Tuning a nanobody against a Janus/Ocnus family protein

The target is a Janus/Ocnus family protein from Nitrospirota, possibly one domain of a longer chain.

Target sequence: MKIYIINIMKTIIVNYAELYYLKISFQSLPDKYSGKFVQLSHNDNEYLVFAPKEFAKYHSNILEHFSKEMNLVGNYDTQNKRYDILEPEWYILGGGKFEIDRIKKELKLYDDSMAYGRFNDKGLKERLQNTEEFYGYTILIE

The binder is a nanobody, numbered sequentially rather than by an antibody scheme.

Starting sequence: QVQLQESGGGLVQAGGSLRLSCAASGNIFSVNLIGWYRQAPGKEREFVAAITWGGSTVYADSVKGRFTISRDNAKNTVYLQMNSLKPEDTAVYYCASGNQKYWGQGTQVTVSS

A model of the two together, with the target as the first chain:
Amino acid sequence: MKIYIINIMKTIIVNYAELYYLKISFQSLPDKYSGKFVQLSHNDNEYLVFAPKEFAKYHSNILEHFSKEMNLVGNYDTQNKRYDILEPEWYILGGGKFEIDRIKKELKLYDDSMAYGRFNDKGLKERLQNTEEFYGYTILIE
Amino acid sequence: QVQLQESGGGLVQAGGSLRLSCAASGNIFSVNLIGWYRQAPGKEREFVAAITWGGSTVYADSVKGRFTISRDNAKNTVYLQMNSLKPEDTAVYYCASGNQKYWGQGTQVTVSS
Repeated sequence: MKIYIINIMKTIIVNYAELYYLKISFQSLPDKYSGKFVQLSHNDNEYLVFAPKEFAKYHSNILEHFSKEMNLVGNYDTQNKRYDILEPEWYILGGGKFEIDRIKKELKLYDDSMAYGRFNDKGLKERLQNTEEFYGYTILIE
Repeated sequence: QVQLQESGGGLVQAGGSLRLSCAASGNIFSVNLIGWYRQAPGKEREFVAAITWGGSTVYADSVKGRFTISRDNAKNTVYLQMNSLKPEDTAVYYCASGNQKYWGQGTQVTVSS
């Protein structure tokens, strides 16, 4: 299945860390945190969905929560321990891990997802720097 | 690049109700979560409630069962329905993005006994 990252009209950041830290302590994001992310496309939009490790142990947990929030039909494959989105024109491009330092404005993306493979990093640094969330950040992709 | 504007504040008697609105404009899809905060005179600002665009909610313990946060994605507006109001709910109410980068200007809620 072809990936259309070059033609991305919009990069959308979804950050479940915001919800998580409000739920456990009524606090905003900590200065530094880390976890997992998944990368999806829908038509010309790219979604990068971040979750702290305490929120989502596996990349599939992130996808299942995202699908529920977006009202998308999906199916959990218990044999392969992966969640699949069954809606047309939704593609799971891969996943990885992240580290964020909000004080130094640093974002590190690295590693991969066992179930979904490594995220597609072509042009990604520049698209992230153009988002409101990561404007002014130093972005390291390993 | 996101603007937030509160409305719906006012004076109400204890036991009454008000509905606050937070209208969002600009690049609103980049804001994952809208929250309500309040600040009474001489006190620190405190969290009240928050909602994601997907509908997940969080409430402070002091307002659970009395306040309901909701959203209308077609209008890019978040609502705070405040029922069973008490004098201690008197404050300026602010909406803010989840990262607290964007804040509205505030709307006064006064609950008389």

The site spans a target strand around Ile12 and Val14, helical residues including Glu18, Leu19, Leu22 and Glu69, and loops carrying Phe26 and Glu133. All structures and binding effects here are computed, not measured in a laboratory. Each design mutates the running best, initially the starting nanobody, which has no reliable modelled position on the target.

The first design changes asparagine 32 to serine in CDR1 and glycine 54 to threonine in CDR2. Neither original residue has contacts we can trust. Predicted binding is on par with that of the running best. The placement remains uncertain, and neither mutation is kept.

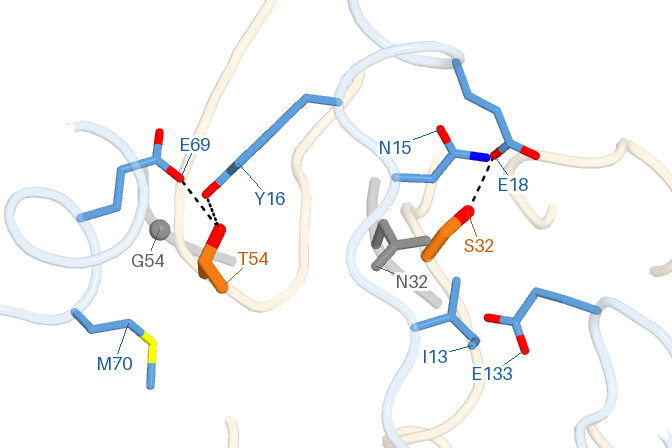
Serine 32 and threonine 54 near target Tyr16, Glu18 and Glu69, with old side chains gray, new ones orange and target residues blue. Each close-up shows one of several predicted models, with close polar atoms joined by dashes; only those that persist from model to model count as bonds in the text.

Returning to the unplaced CDR1, the next design changes serine 30 to glycine and asparagine 32 to isoleucine. This variant may well bind more tightly than the running best, according to the prediction. It now has a credible pose, with Gly30 grazing target Ile12 and Ile13, and Ile32 resting against target Val14 and Tyr16. A greasy side chain plausibly suits that patch better than an amide, though either mutation could be responsible. Both carry forward.

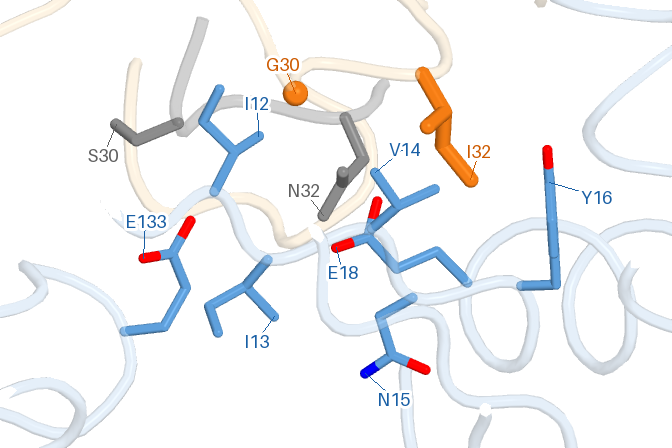
Glycine 30 and isoleucine 32 with target Ile12, Ile13, Val14 and Tyr16.

In CDR3, glycine 98 goes to phenylalanine and asparagine 99 to glycine. Gly98 brushes target Glu18, while Asn99 lies against it. The predicted consequence is greatly weakened binding. No dependable pose remains, and the pair is dropped. The ring may crowd the glutamate, or the loop may miss its polar asparagine.

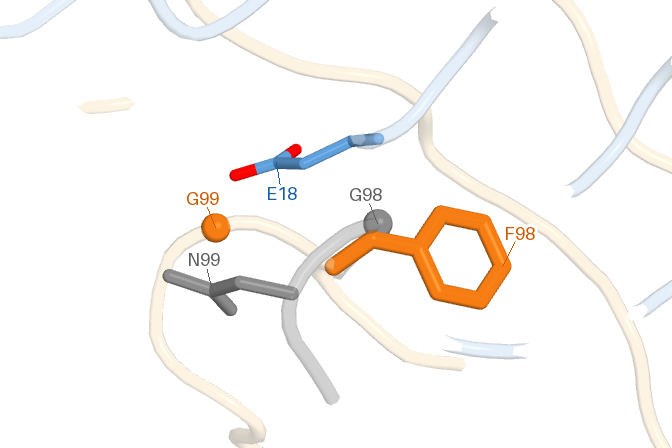
Phenylalanine 98 and glycine 99, overlaid on the earlier pose, with target Glu18.

Another pair changes glycine 30 to glutamate and asparagine 99 to tyrosine, replacing the residues beside target Ile12 and Ile13 and against target Glu18, respectively. Relative to the running best, this is likely to be very detrimental to predicted binding. The model cannot settle on a placement. Added bulk or extra negative charge near an acidic surface could be to blame, and both mutations are discarded.

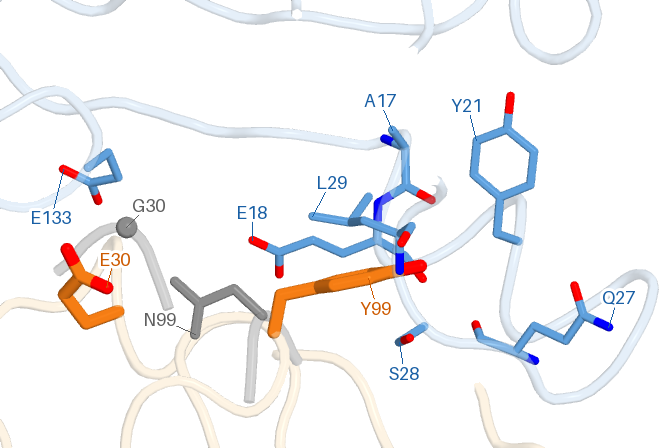
Glutamate 30 and tyrosine 99 on the earlier pose, with target residues including Glu18, Tyr21 and Glu133.

Serine 56 to asparagine alters a CDR2 residue that only just reaches target Glu69. With it introduced, predicted affinity falls sharply. The pose becomes unreliable, and serine stays. So light a contact hardly explains the loss, though a longer amide may fit poorly here.

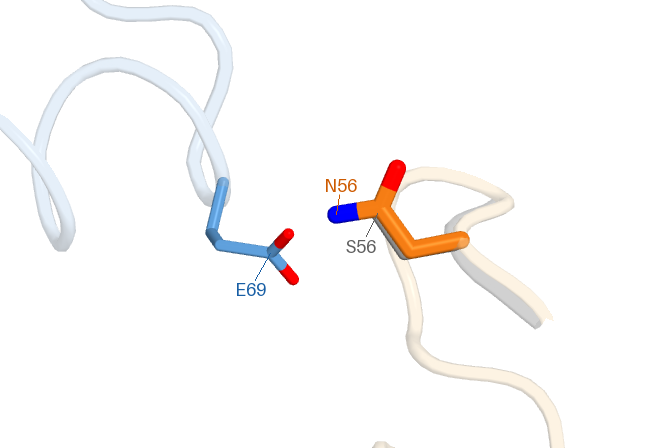
Asparagine 56, superimposed on the earlier pose, with target Glu69.

Tyrosine 59 to phenylalanine removes a hydroxyl from a CDR2 residue that skims target Phe26. Predicted binding is better than that of the running best. Phe59 makes the same faint contact, so the contacts do not explain the gain. The mutation joins the running best.

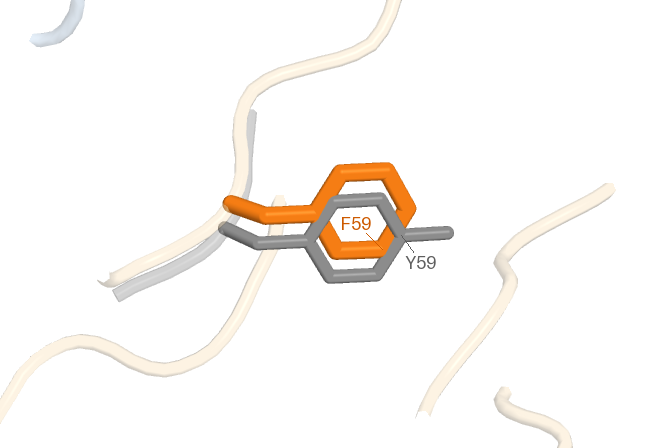
Tyrosine 59 to phenylalanine, with no target residue close enough to draw.

Next come glycine 30 to methionine and leucine 33 to arginine, both in CDR1. Gly30 sits at the edge of target Ile12 and Ile13, and Leu33 nestles against target Glu18, Leu19 and Leu22. The model suggests this variant may well bind far less tightly than the running best. It has no trustworthy pose and is set aside. Arginine might seem a match for Glu18, but it would also put a charge against the leucines, and methionine may simply lack room.

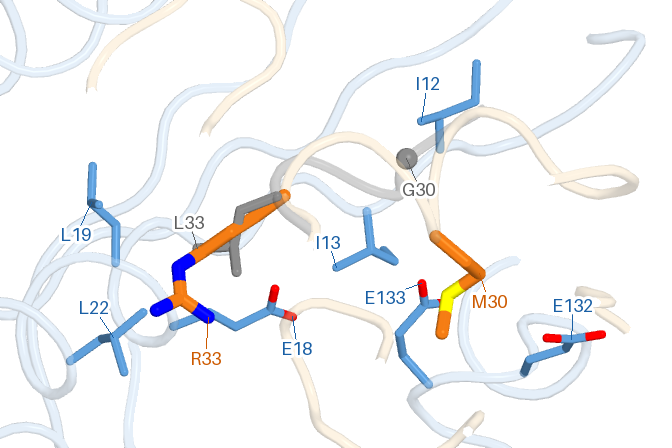
Methionine 30 and arginine 33 on the earlier pose, with target Ile12, Ile13, Glu18, Leu19 and Leu22.

Threonine 52 to serine trims a methyl from a CDR2 residue that leans on target Leu19 and hydrogen bonds to target Glu69. The computed consequence is much weaker binding. Ser52 keeps the hydrogen bond but loses the Leu19 contact, and a new hydrogen bond from binder Asn27 to target Lys10 does not compensate. Threonine stays, apparently because its methyl matters even when the hydroxyl is preserved.

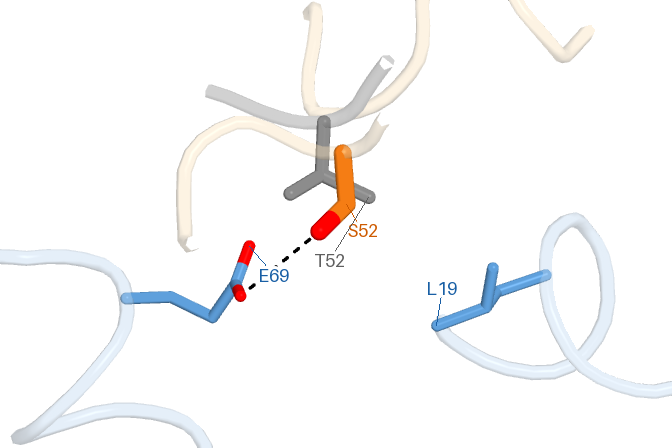
Threonine 52 to serine, with target Leu19 and Glu69.

Glycine 30 to tyrosine puts a ring where the binder has only a glancing contact with target Ile12 and Ile13. It is predicted to be strongly detrimental relative to the running best. The pose is no longer dependable, and glycine is retained. This single mutation, together with the glutamate and methionine designs, suggests that position 30 has little space or needs glycine's flexible backbone.

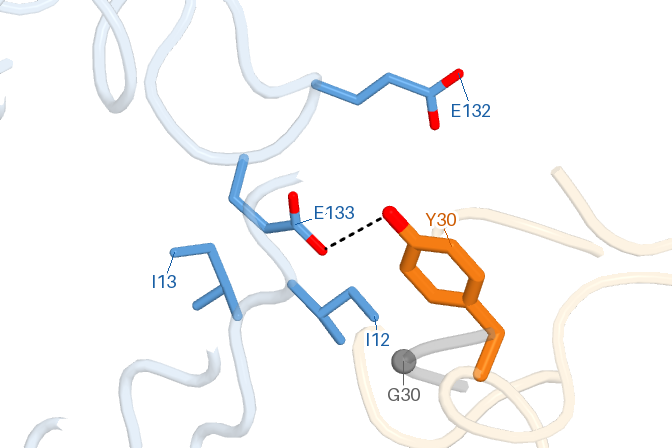
Glycine 30 to tyrosine, with target Ile12, Ile13, Glu132 and Glu133.

Phenylalanine 29 to tyrosine in CDR1 is paired with threonine 52 to lysine. Phe29 rests on target Ile12, while Thr52 bridges target Leu19 and Glu69. With these introduced, modelled affinity drops steeply. No convincing placement emerges, and neither is kept. Lysine could pair with glutamate but cannot mimic threonine's compact shape, and the added hydroxyl at 29 may also cost something.

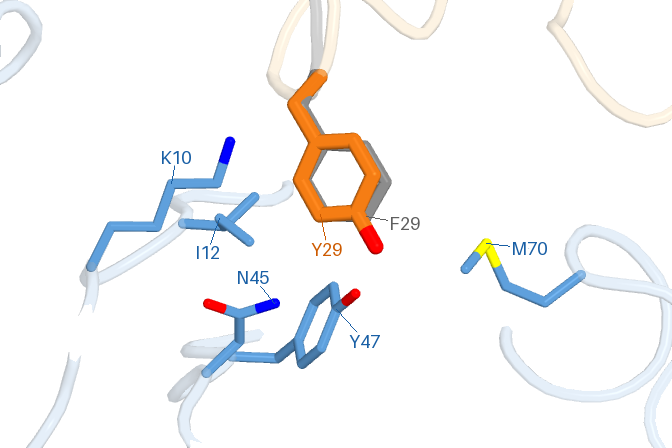
Tyrosine 29 on the earlier pose, with target Lys10, Ile12 and Met70.

Serine 56 to glycine removes a side chain from a residue that, in the current running best, hydrogen bonds to target Glu69. Predicted binding is far worse than that of the running best. The pose is uncertain, so serine remains. Since asparagine also fares badly, a small hydroxyl seems to be what suits this spot.

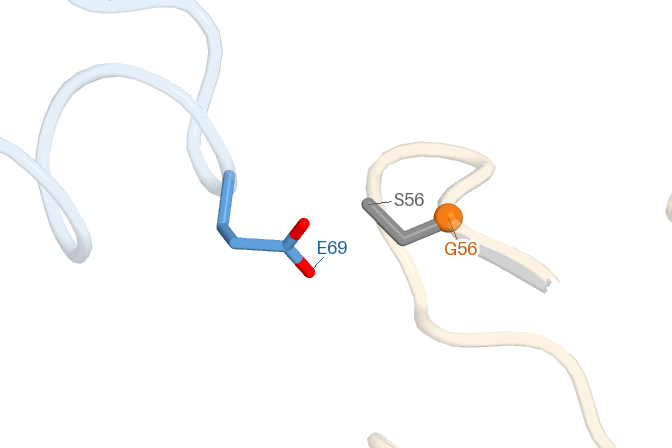
Glycine 56, overlaid on the earlier pose, with target Glu69.

Threonine 52 to serine returns alongside asparagine 99 to arginine. Thr52 contacts target Leu19 and Glu69, and Asn99 now only brushes target Glu18. In the model, this variant may well bind much less tightly than the running best. It lacks a reliable pose and is dropped. Serine 52 is already costly alone, so we learn only that arginine does not rescue it.

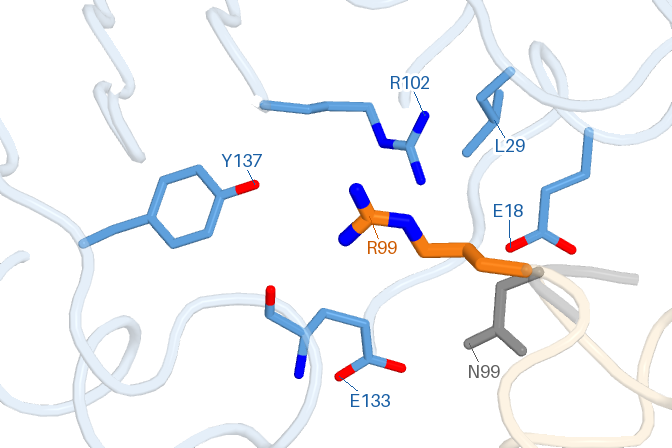
Arginine 99 on the earlier pose, with target Glu18, Arg102 and Glu133.

The next design changes isoleucine 32 to leucine and leucine 33 to isoleucine. Ile32 currently lies against target Val14, Tyr16 and Glu18, and Leu33 against target Glu18, Leu19 and Leu22. The predicted consequence is severely weakened binding. The placement becomes doubtful, and the swap is discarded. Only the branching has moved, which suggests that shape matters at one or both positions.

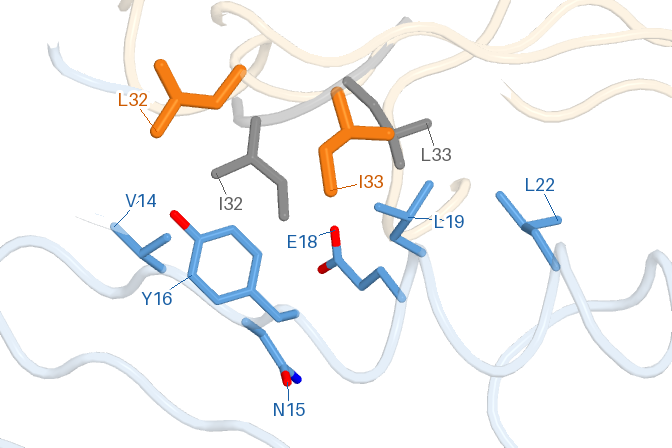
Leucine 32 and isoleucine 33 with target Val14, Tyr16, Glu18, Leu19 and Leu22.

Glycine 54 to serine alters a residue whose backbone hydrogen bonds to target Glu69. Relative to the running best, it is expected to be highly detrimental to binding. No secure pose is found, and glycine stays. A side chain may disturb the loop geometry that presents this backbone to the glutamate.

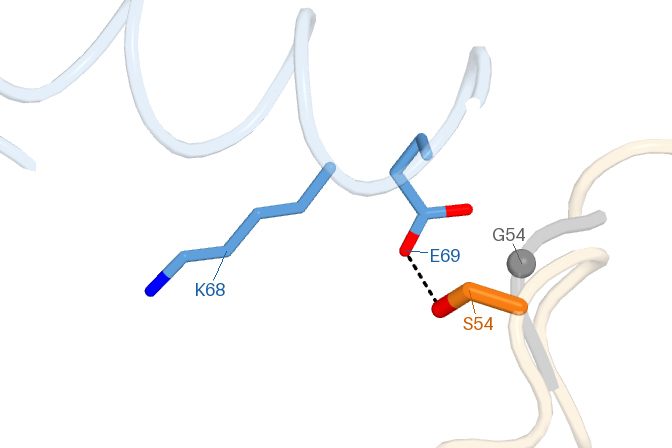
Glycine 54 to serine, with target Lys68 and Glu69.

Isoleucine 32 to phenylalanine enlarges the residue lying on target Val14, Tyr16 and Glu18. With it introduced, predicted affinity rises substantially. Phe32 keeps Val14 and Tyr16, gives up Glu18, and reaches target Asn15 and Glu69. Binder Trp53 also gains packing against target Ile12 and Val14 and a backbone hydrogen bond to Glu69. The broad ring probably fills this patch better and helps seat CDR2. The mutation is kept.

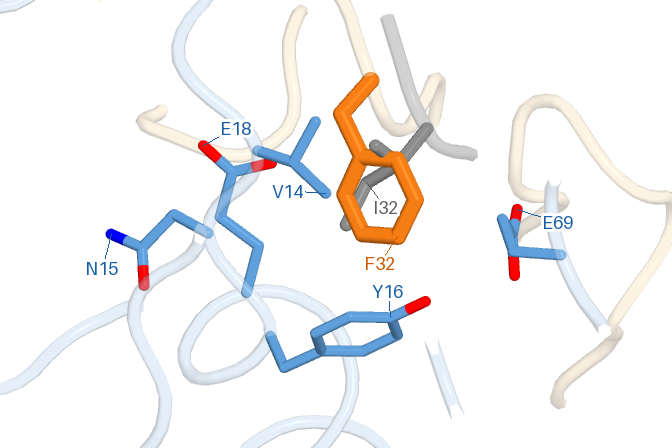
Isoleucine 32 to phenylalanine, with target Val14, Asn15, Tyr16, Glu18 and Glu69.

That design is the overall best, carrying Gly30, Phe32 and Phe59. It has a confidently modelled interface and is predicted to bind far better than the start.

Final sequence: QVQLQESGGGLVQAGGSLRLSCAASGNIFGVFLIGWYRQAPGKEREFVAAITWGGSTVFADSVKGRFTISRDNAKNTVYLQMNSLKPEDTAVYYCASGNQKYWGQGTQVTVSS

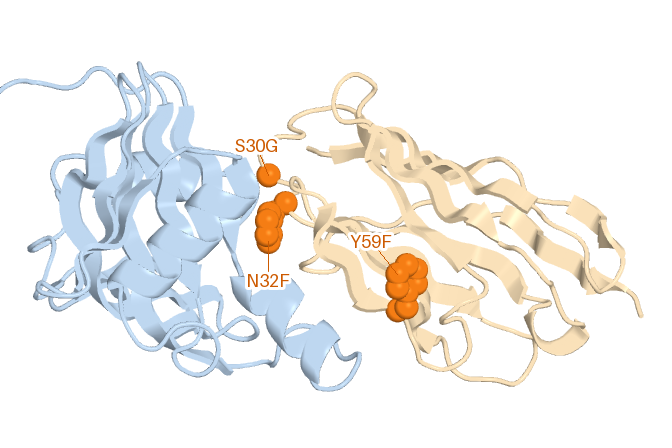
The final complex, with the target pale blue, the binder pale orange and side chains that differ from the start as orange spheres.

The predictions favor well-fitted hydrophobic side chains over the target's strand and neighboring helix. An aromatic ring at binder position 32 has the most direct support, with Phe29 and Trp53 also covering the Ile12 and Val14 patch. Binder Leu33, Phe47 and Val58 gather around target Leu22, the latter two reaching Phe26. In CDR3, Asn99 hydrogen bonds to target Arg102 and Glu133, and Lys101 to the backbone of Glu132, though no design isolates their worth.

Near target Glu69, the predictions favor small binder residues: threonine at 52 for both its methyl and its hydroxyl, glycine at 54 and serine at 56. They also prefer phenylalanine at 59, for reasons that remain unclear. They argue against bulk at 30 and, less firmly because the mutations came in pairs, against replacing Leu33 or Asn99 or adding long positive side chains just because a glutamate is nearby.